Side-chain recognition between a minibinder and a pectinesterase

Target, pectinesterase from Mesangiospermae: EKVHVPPKKPYIFMRGNGKGRTSIVWAESSTDNSKSATFRVEAPNFVAFGISFKNQALNGVTSTSQNKSSVAALVGADKVAFYHCAFLSSHNTLFDYKGRHYYDDCYIQGSIDFIFGRGQSLFHSCEIFVIADRRVEIQGSVTAQSRYSAKENSGFVFVEGKVYGIGGVYLGRAKGAYSRVIFAHTYLSKTIVPQGWTNWSSPGSTKNLYHAEYKCYGPGSGAEGRAPWSKQLNDKEAMPFLSVDFIQGKEWLPAWL

Starting minibinder: SEKELGEKYQKIFADKFLKQGKDVIVLVIEEELTKEIDVEKLDEYPNSKKVGKVKIFFLSNDN

Backbone model:
Amino acid sequence: EKVHVPPKKPYIFMRGNGKGRTSIVWAESSTDNSKSATFRVEAPNFVAFGISFKNQALNGVTSTSQNKSSVAALVGADKVAFYHCAFLSSHNTLFDYKGRHYYDDCYIQGSIDFIFGRGQSLFHSCEIFVIADRRVEIQGSVTAQSRYSAKENSGFVFVEGKVYGIGGVYLGRAKGAYSRVIFAHTYLSKTIVPQGWTNWSSPGSTKNLYHAEYKCYGPGSGAEGRAPWSKQLNDKEAMPFLSVDFIQGKEWLPAWL
Amino acid sequence: SEKELGEKYQKIFADKFLKQGKDVIVLVIEEELTKEIDVEKLDEYPNSKKVGKVKIFFLSNDN
């Protein structure tokens, strides 16, 4: 069926020959995000290098499929890293569920809320490609982060890399009252709509959201028209997010940039 | 190459945890994988083994 690294099996290094050469492939969608994942890791101290994770499920043709996810990878443990990997699907491609995570030089492809969850995660030099989705009534978003309190350390930080592709999407849709997403030094193509950020599908308070950009560039990076709660960070505000210190990575990563 | 860089990262990872007395499992996947591998049953394999398209290496500092 799929590949599952269970909690009892820490200290696994999994490698392929490059994200263009080695792949783990499955095709499943589900209303249960944990059931559709092609790859699932629930053990700490796990590293993958040079592998593509693909969920090839066909979605978006009926009303019942509109609520289904097609997860390529579920990351549910602390101290997990992916180097030179790819994650390919449409809806909910990367379930960054919980724990501290590092993604270096990864390719991530999707359409709707395709990087989501409650991880404390740094995405360094990742390429994020937005694809078309036939569920035309849903505006797509790159992220849907689920931080629920000010004391929680979770959040998604993207440093360098680029966001590009087809159509118009948000950088983030809030899935928690304290949703936290930062893009820093990232190329943003025209696929990023001027508003940049959106709240829950039902209106809620924006008071505690942390949707931020720092020195992003490209045609989709303009601050004019951004959601009013969004932030353009100064150097001091950005500094805590710019390095592996955000995830205490020096303690547990084999390599970082 | 990507293979060479992956092997370098693997060595750093494995050396760190072997020095701490931890056993390390290395999974090498050279082709497309569409079949399940049961990671919980890896203990049933010898020191190195091939399970379908996966090469498995069990590393330890046995004394």

All structures and binding effects here were predicted from computer models, not measured.

1. The verdict on K3R+E7F+I37S was neutral for predicted binding. In the binder's first helix, Arg3 only grazed the target, as lysine had, and Phe7 gave up glutamate's salt bridge to target Arg15. Loop residue Ser37 lost isoleucine's contact with target Val3. These contacts appeared dispensable, and the starting design remained the running best.

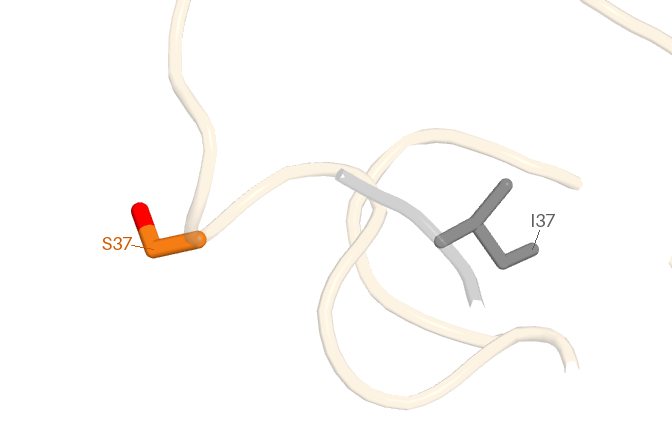
I37S, with the old binder laid onto the new pose, the old side chain gray and the new orange; target residues, blue in close-ups, are too distant to appear. Only one of the repeated predictions is pictured each time, with dashes for its possible hydrogen bonds; a bond that most other predictions lack is treated as absent in the text.

2. Predicted affinity for the K16L variant stayed level. The binder's helical Lys16 had hydrogen-bonded to the backbone of target Glu251, whereas leucine rested against target Pro254. A nonpolar contact seemingly made up for a polar one, and the swap was not kept.

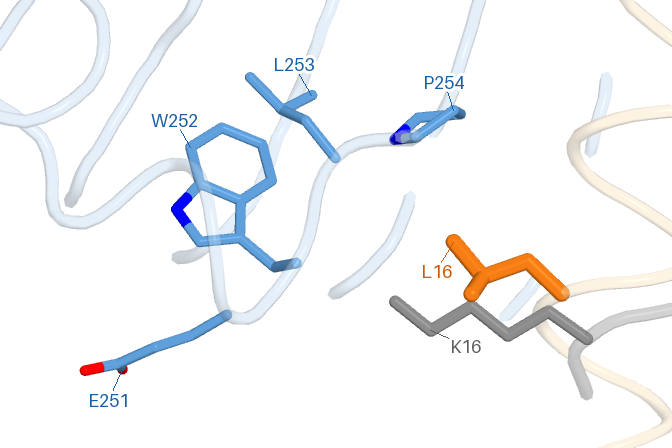
K16L beside target Glu251, Trp252, Leu253 and Pro254.

3. Benchmarked against the running best, I37A ranked equally for predicted binding. Isoleucine had leaned on target Val3, while alanine merely brushed the target's first three residues. As in step 1, this loop position seemed to need little hydrophobic bulk. The swap was set aside.

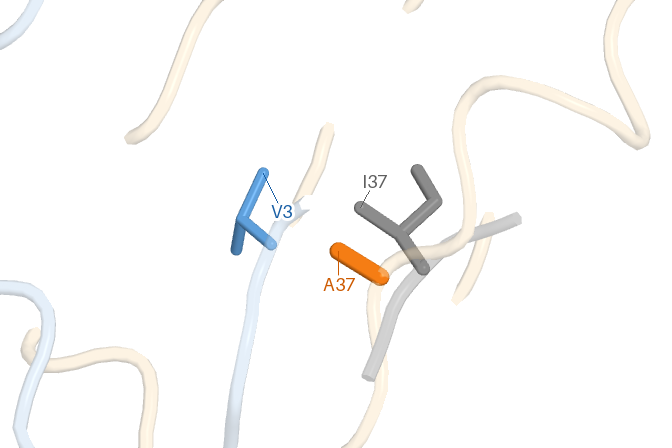
I37A near target Val3.

4. Under D43E, the modelled interaction with the target was unaffected. Glutamate lengthened this binder loop side chain by a methylene but kept its charge and its salt bridge to target Lys9. Either acid could reach the flexible lysine, and Asp43 stayed.

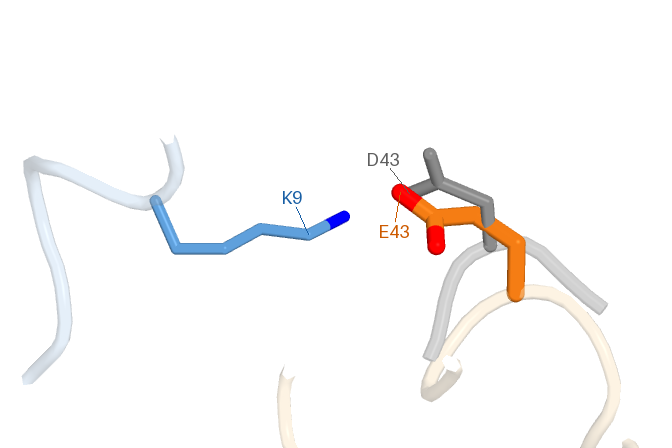
D43E with target Lys9.

5. Y9F+E31D+E36F gave a binder predicted to be on par with the running best. Helical Phe9 occupied tyrosine's place against target Phe13, Phe49, Tyr83 and Ala255, suggesting that the hydroxyl mattered little. In the binder's loop, Asp31 remained peripheral and Phe36 kept the contacts with target Glu1 and Lys2. None was carried forward.

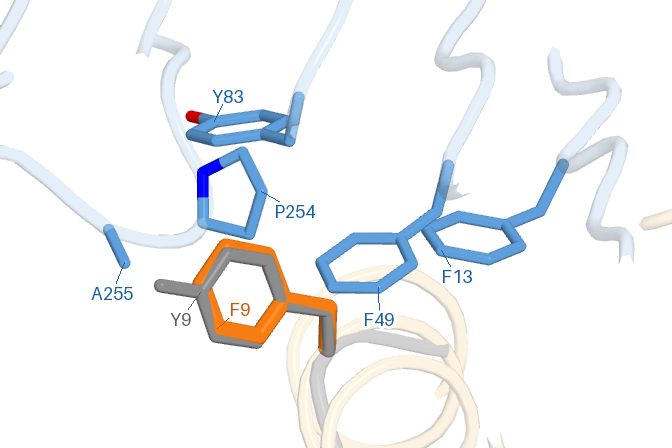
Y9F among target Phe13, Phe49, Tyr83, Pro254 and Ala255.

6. I25F+E36D+E40Y was judged neutral for computed binding. In the binder's first strand, Phe25 retained the backbone hydrogen bonds to target Tyr11 and Phe13 but lost isoleucine's contact with target Ile12. In the loop, Asp36 sat near the like charge of target Glu1, and Tyr40 met target Pro6 as glutamate had. The running best was unchanged.

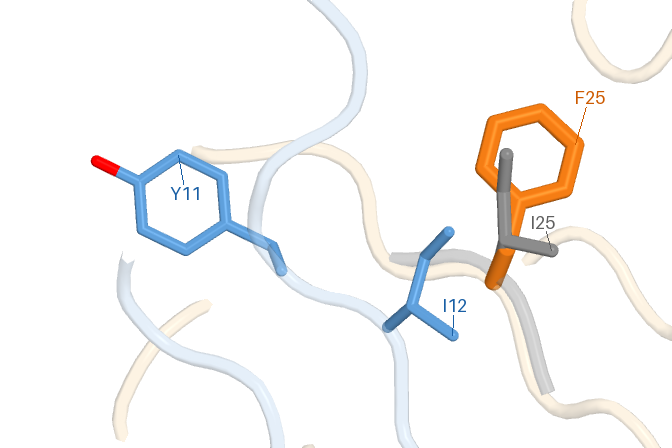
I25F beside target Tyr11 and Ile12.

7. Predicted affinity for Y9E+F13H+V24L fell sharply. The variant could not be placed reliably on the target, so its contacts were unknown. The binder's Tyr9 and Phe13 had covered a largely hydrophobic patch including target Phe13, Val47 and Phe49, while strand residue Val24 had been marginal. Bringing a charge and a polar ring to that patch was the likely cause, though no swap was isolated. All were discarded.

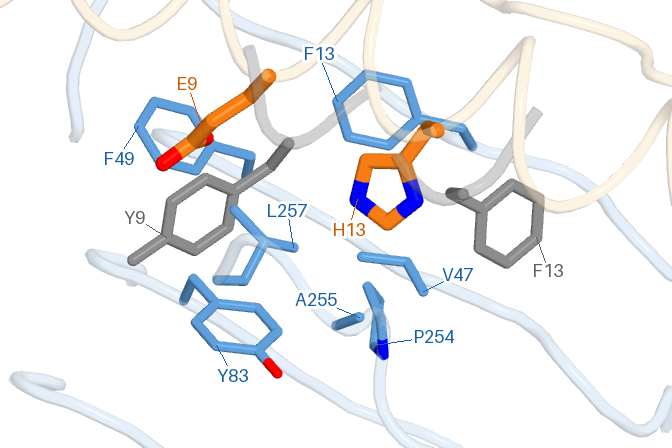
F13H and Y9E with target Phe13, Val47, Phe49, Tyr83 and Pro254.

8. Compared with the running best, I25F alone ranked level for predicted binding and was not retained. Again the contact with target Ile12 vanished while the backbone bonds to target Tyr11 and Phe13 survived. This strand position appeared to contribute mainly through its main chain.

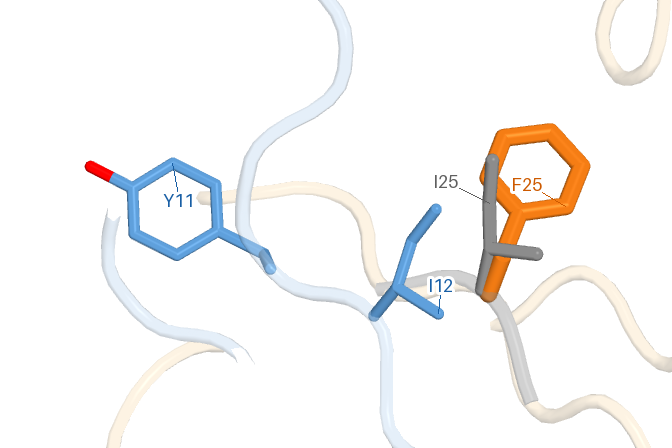
I25F as a single swap, near target Tyr11 and Ile12.

9. With L33E, the modelled interaction with the target was favoured. Leucine in this binder loop had touched target Ile24 and formed backbone hydrogen bonds with target Ser23 and Val25. Glutamate simply lay against Val25, and the binder's Glu32 and Thr34 took over the backbone pairing. Since no salt bridge appeared, the gain plausibly came from this shift in register, with a polar residue less inclined to face inward. The variant became the running best.

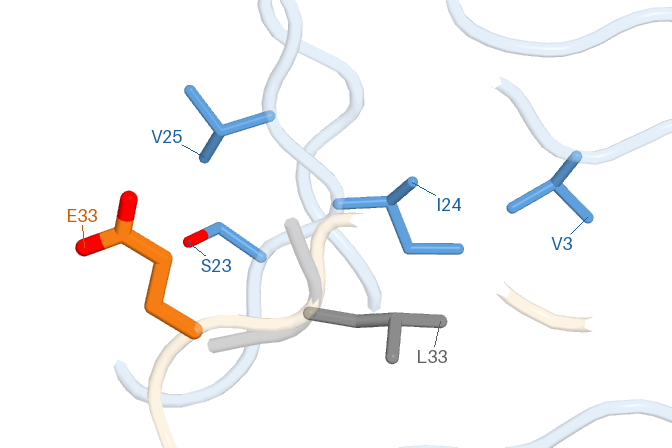
L33E with target Val3, Ser23, Ile24 and Val25.

10. V28I+I29V+T34G was predicted to bind more loosely than the running best. In the binder's strand, Ile28 still met target Arg15, but the shorter Val29 no longer reached target Met14 or Ile24. In the loop, Gly34 lost threonine's backbone bonds to target Ser23 and Val25, and Glu32 also let go of Ser23. Thinner packing and glycine's flexibility could each have contributed. The swaps were dropped.

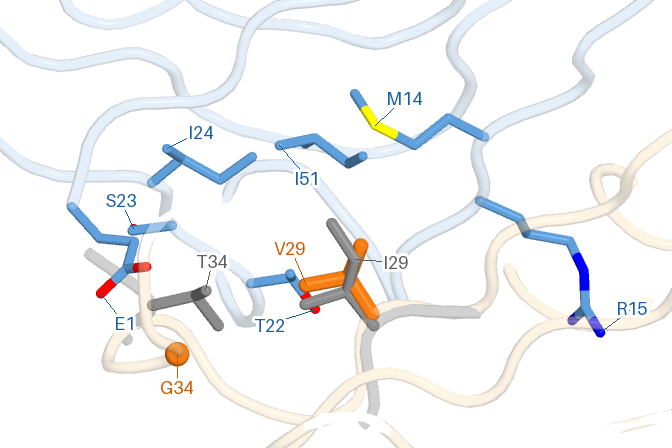
I29V and T34G with target Met14, Arg15, Thr22, Ser23 and Ile24.

11. The predicted verdict on Y9I was destabilizing for binding. Isoleucine touched the same target residues as tyrosine, including Phe13, Phe49 and Tyr83, and added Pro254, so its contacts did not explain the loss. Given that phenylalanine was tolerated in step 5, a flat ring may have fitted this aromatic surface better than a branched chain. The binder kept Tyr9.

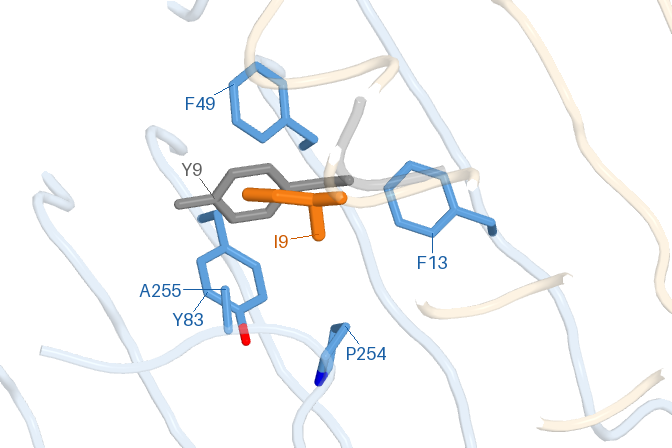
Y9I among target Phe13, Phe49, Tyr83, Pro254 and Ala255.

12. Predicted affinity for L5I+Q10M+F13L went down. Along the binder's helix, Ile5 still contacted target Phe49, but Met10 lacked glutamine's hydrogen bond to target Arg15, and Glu7 lost its salt bridge to that arginine. Leu13 kept target Phe13 and Val47 and gained Pro254, but left Tyr11, Ile12 and Asn45. Both the polar losses and the reduced coverage may have counted. None was adopted.

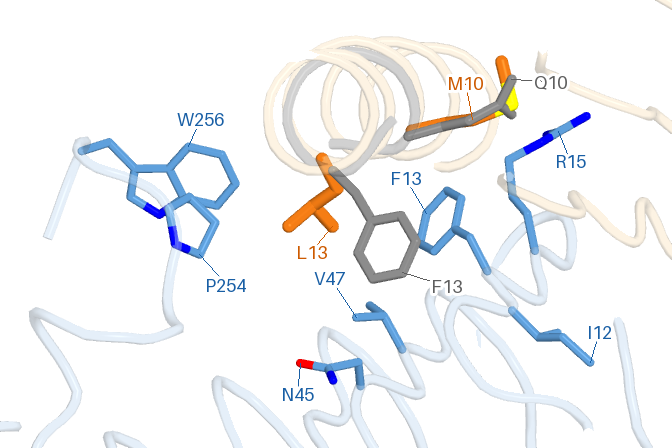
F13L and Q10M with target Ile12, Phe13, Arg15, Asn45, Val47 and Pro254.

13. Set against the running best, F13I+F17Q+E36K ranked far lower for predicted binding. The pose shifted, and neither helical replacement held a lasting target contact, whereas the binder's Phe13 and Phe17 had both met target Tyr11 and Asn45. Loop residue Lys36 still touched target Glu1, without the like-charge pairing. Removing both rings together probably unseated the helix, and the variant was discarded.

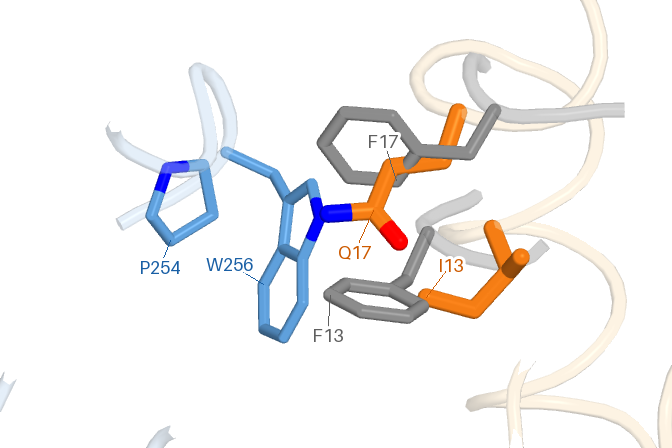
F13I and F17Q, with the old binder laid onto the new pose, near target Pro254 and Trp256.

14. Under I12W, the computed interaction with the target was essentially unchanged. The binder's helical Ile12 had touched only target Pro254, while tryptophan also spread over target Trp252, Leu253 and Trp256. Contacts elsewhere were lost, including that of binder Glu7 with target Arg15, perhaps offsetting the added surface. Ile12 stayed.

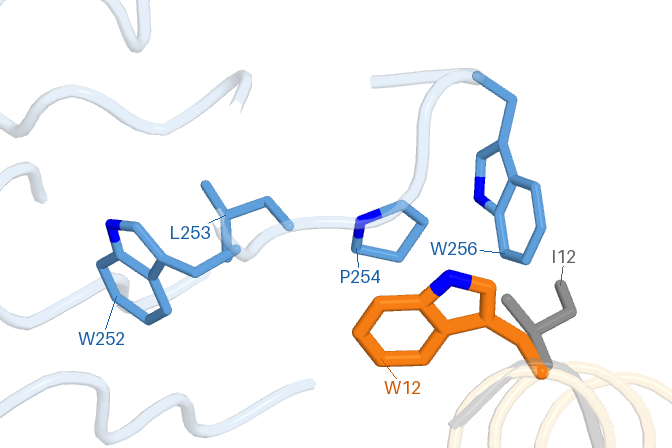
I12W against target Trp252, Leu253, Pro254 and Trp256.

15. F13I+F17W+D23E gave a binder predicted to be tighter than the running best. Helical Trp17 kept phenylalanine's contacts with target Tyr11 and Asn45 and extended to target Ile12, Phe13 and Val47, ground formerly covered by binder Phe13. Ile13 sat against target Phe13, Val47 and Pro254, and loop residue Glu23 stayed marginal. The contrast with step 13 suggested that isoleucine suited position 13 when a large ring lay one turn away, although no swap was tested alone. All three were kept.

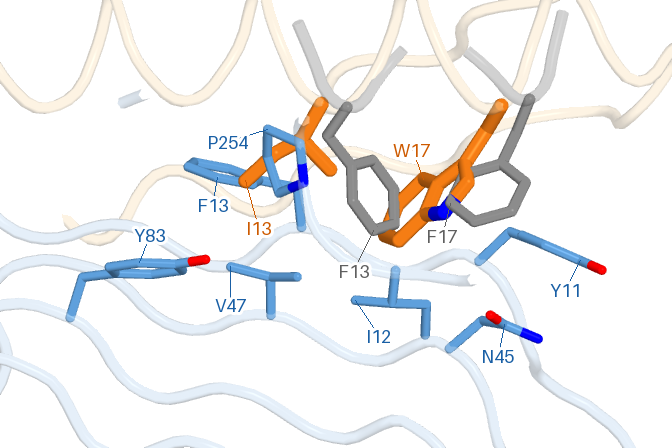
F13I and F17W with target Tyr11, Ile12, Phe13, Asn45, Val47 and Pro254.

The best design overall carried L33E+F13I+F17W+D23E and was predicted to bind better than the start, with a confidently modelled interface.

Final minibinder: SEKELGEKYQKIIADKWLKQGKEVIVLVIEEEETKEIDVEKLDEYPNSKKVGKVKIFFLSNDN

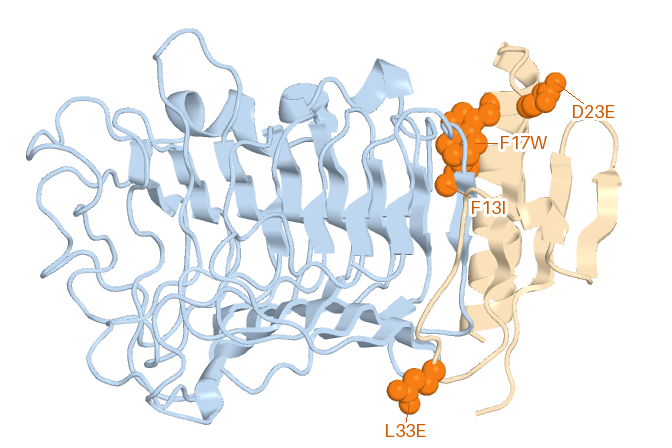
The whole final complex, with the target pale blue, the binder pale orange and the side chains that differ from the start as orange spheres.

The predictions favoured a binder whose helix covered the target's hydrophobic patch. That meant an aromatic ring at position 9 against target Phe13, Phe49 and Tyr83, and nonpolar bulk at 13 and 17, best supplied here by isoleucine paired with tryptophan. Beside the helix, binder residues 25, 27 and 29 paired through their backbone with target Tyr11, Phe13 and Arg15, with Ile29 reaching target Met14 and Ile24. Glutamate at 33 was favoured, with binder residues 32 and 34 bonded to the target strand at Ser23 and Val25. Binder Gln10 offered a polar partner for target Arg15, though its contribution was never isolated.

The models disfavoured isoleucine at binder position 9, as well as combinations that put polar groups at 9 and 13, left both 13 and 17 without a ring, paired Met10 with Leu13, or paired Val29 with Gly34. Positions 12, 16, 37 and 43, and the side chain at 25, tolerated the swaps tried without predicted gain.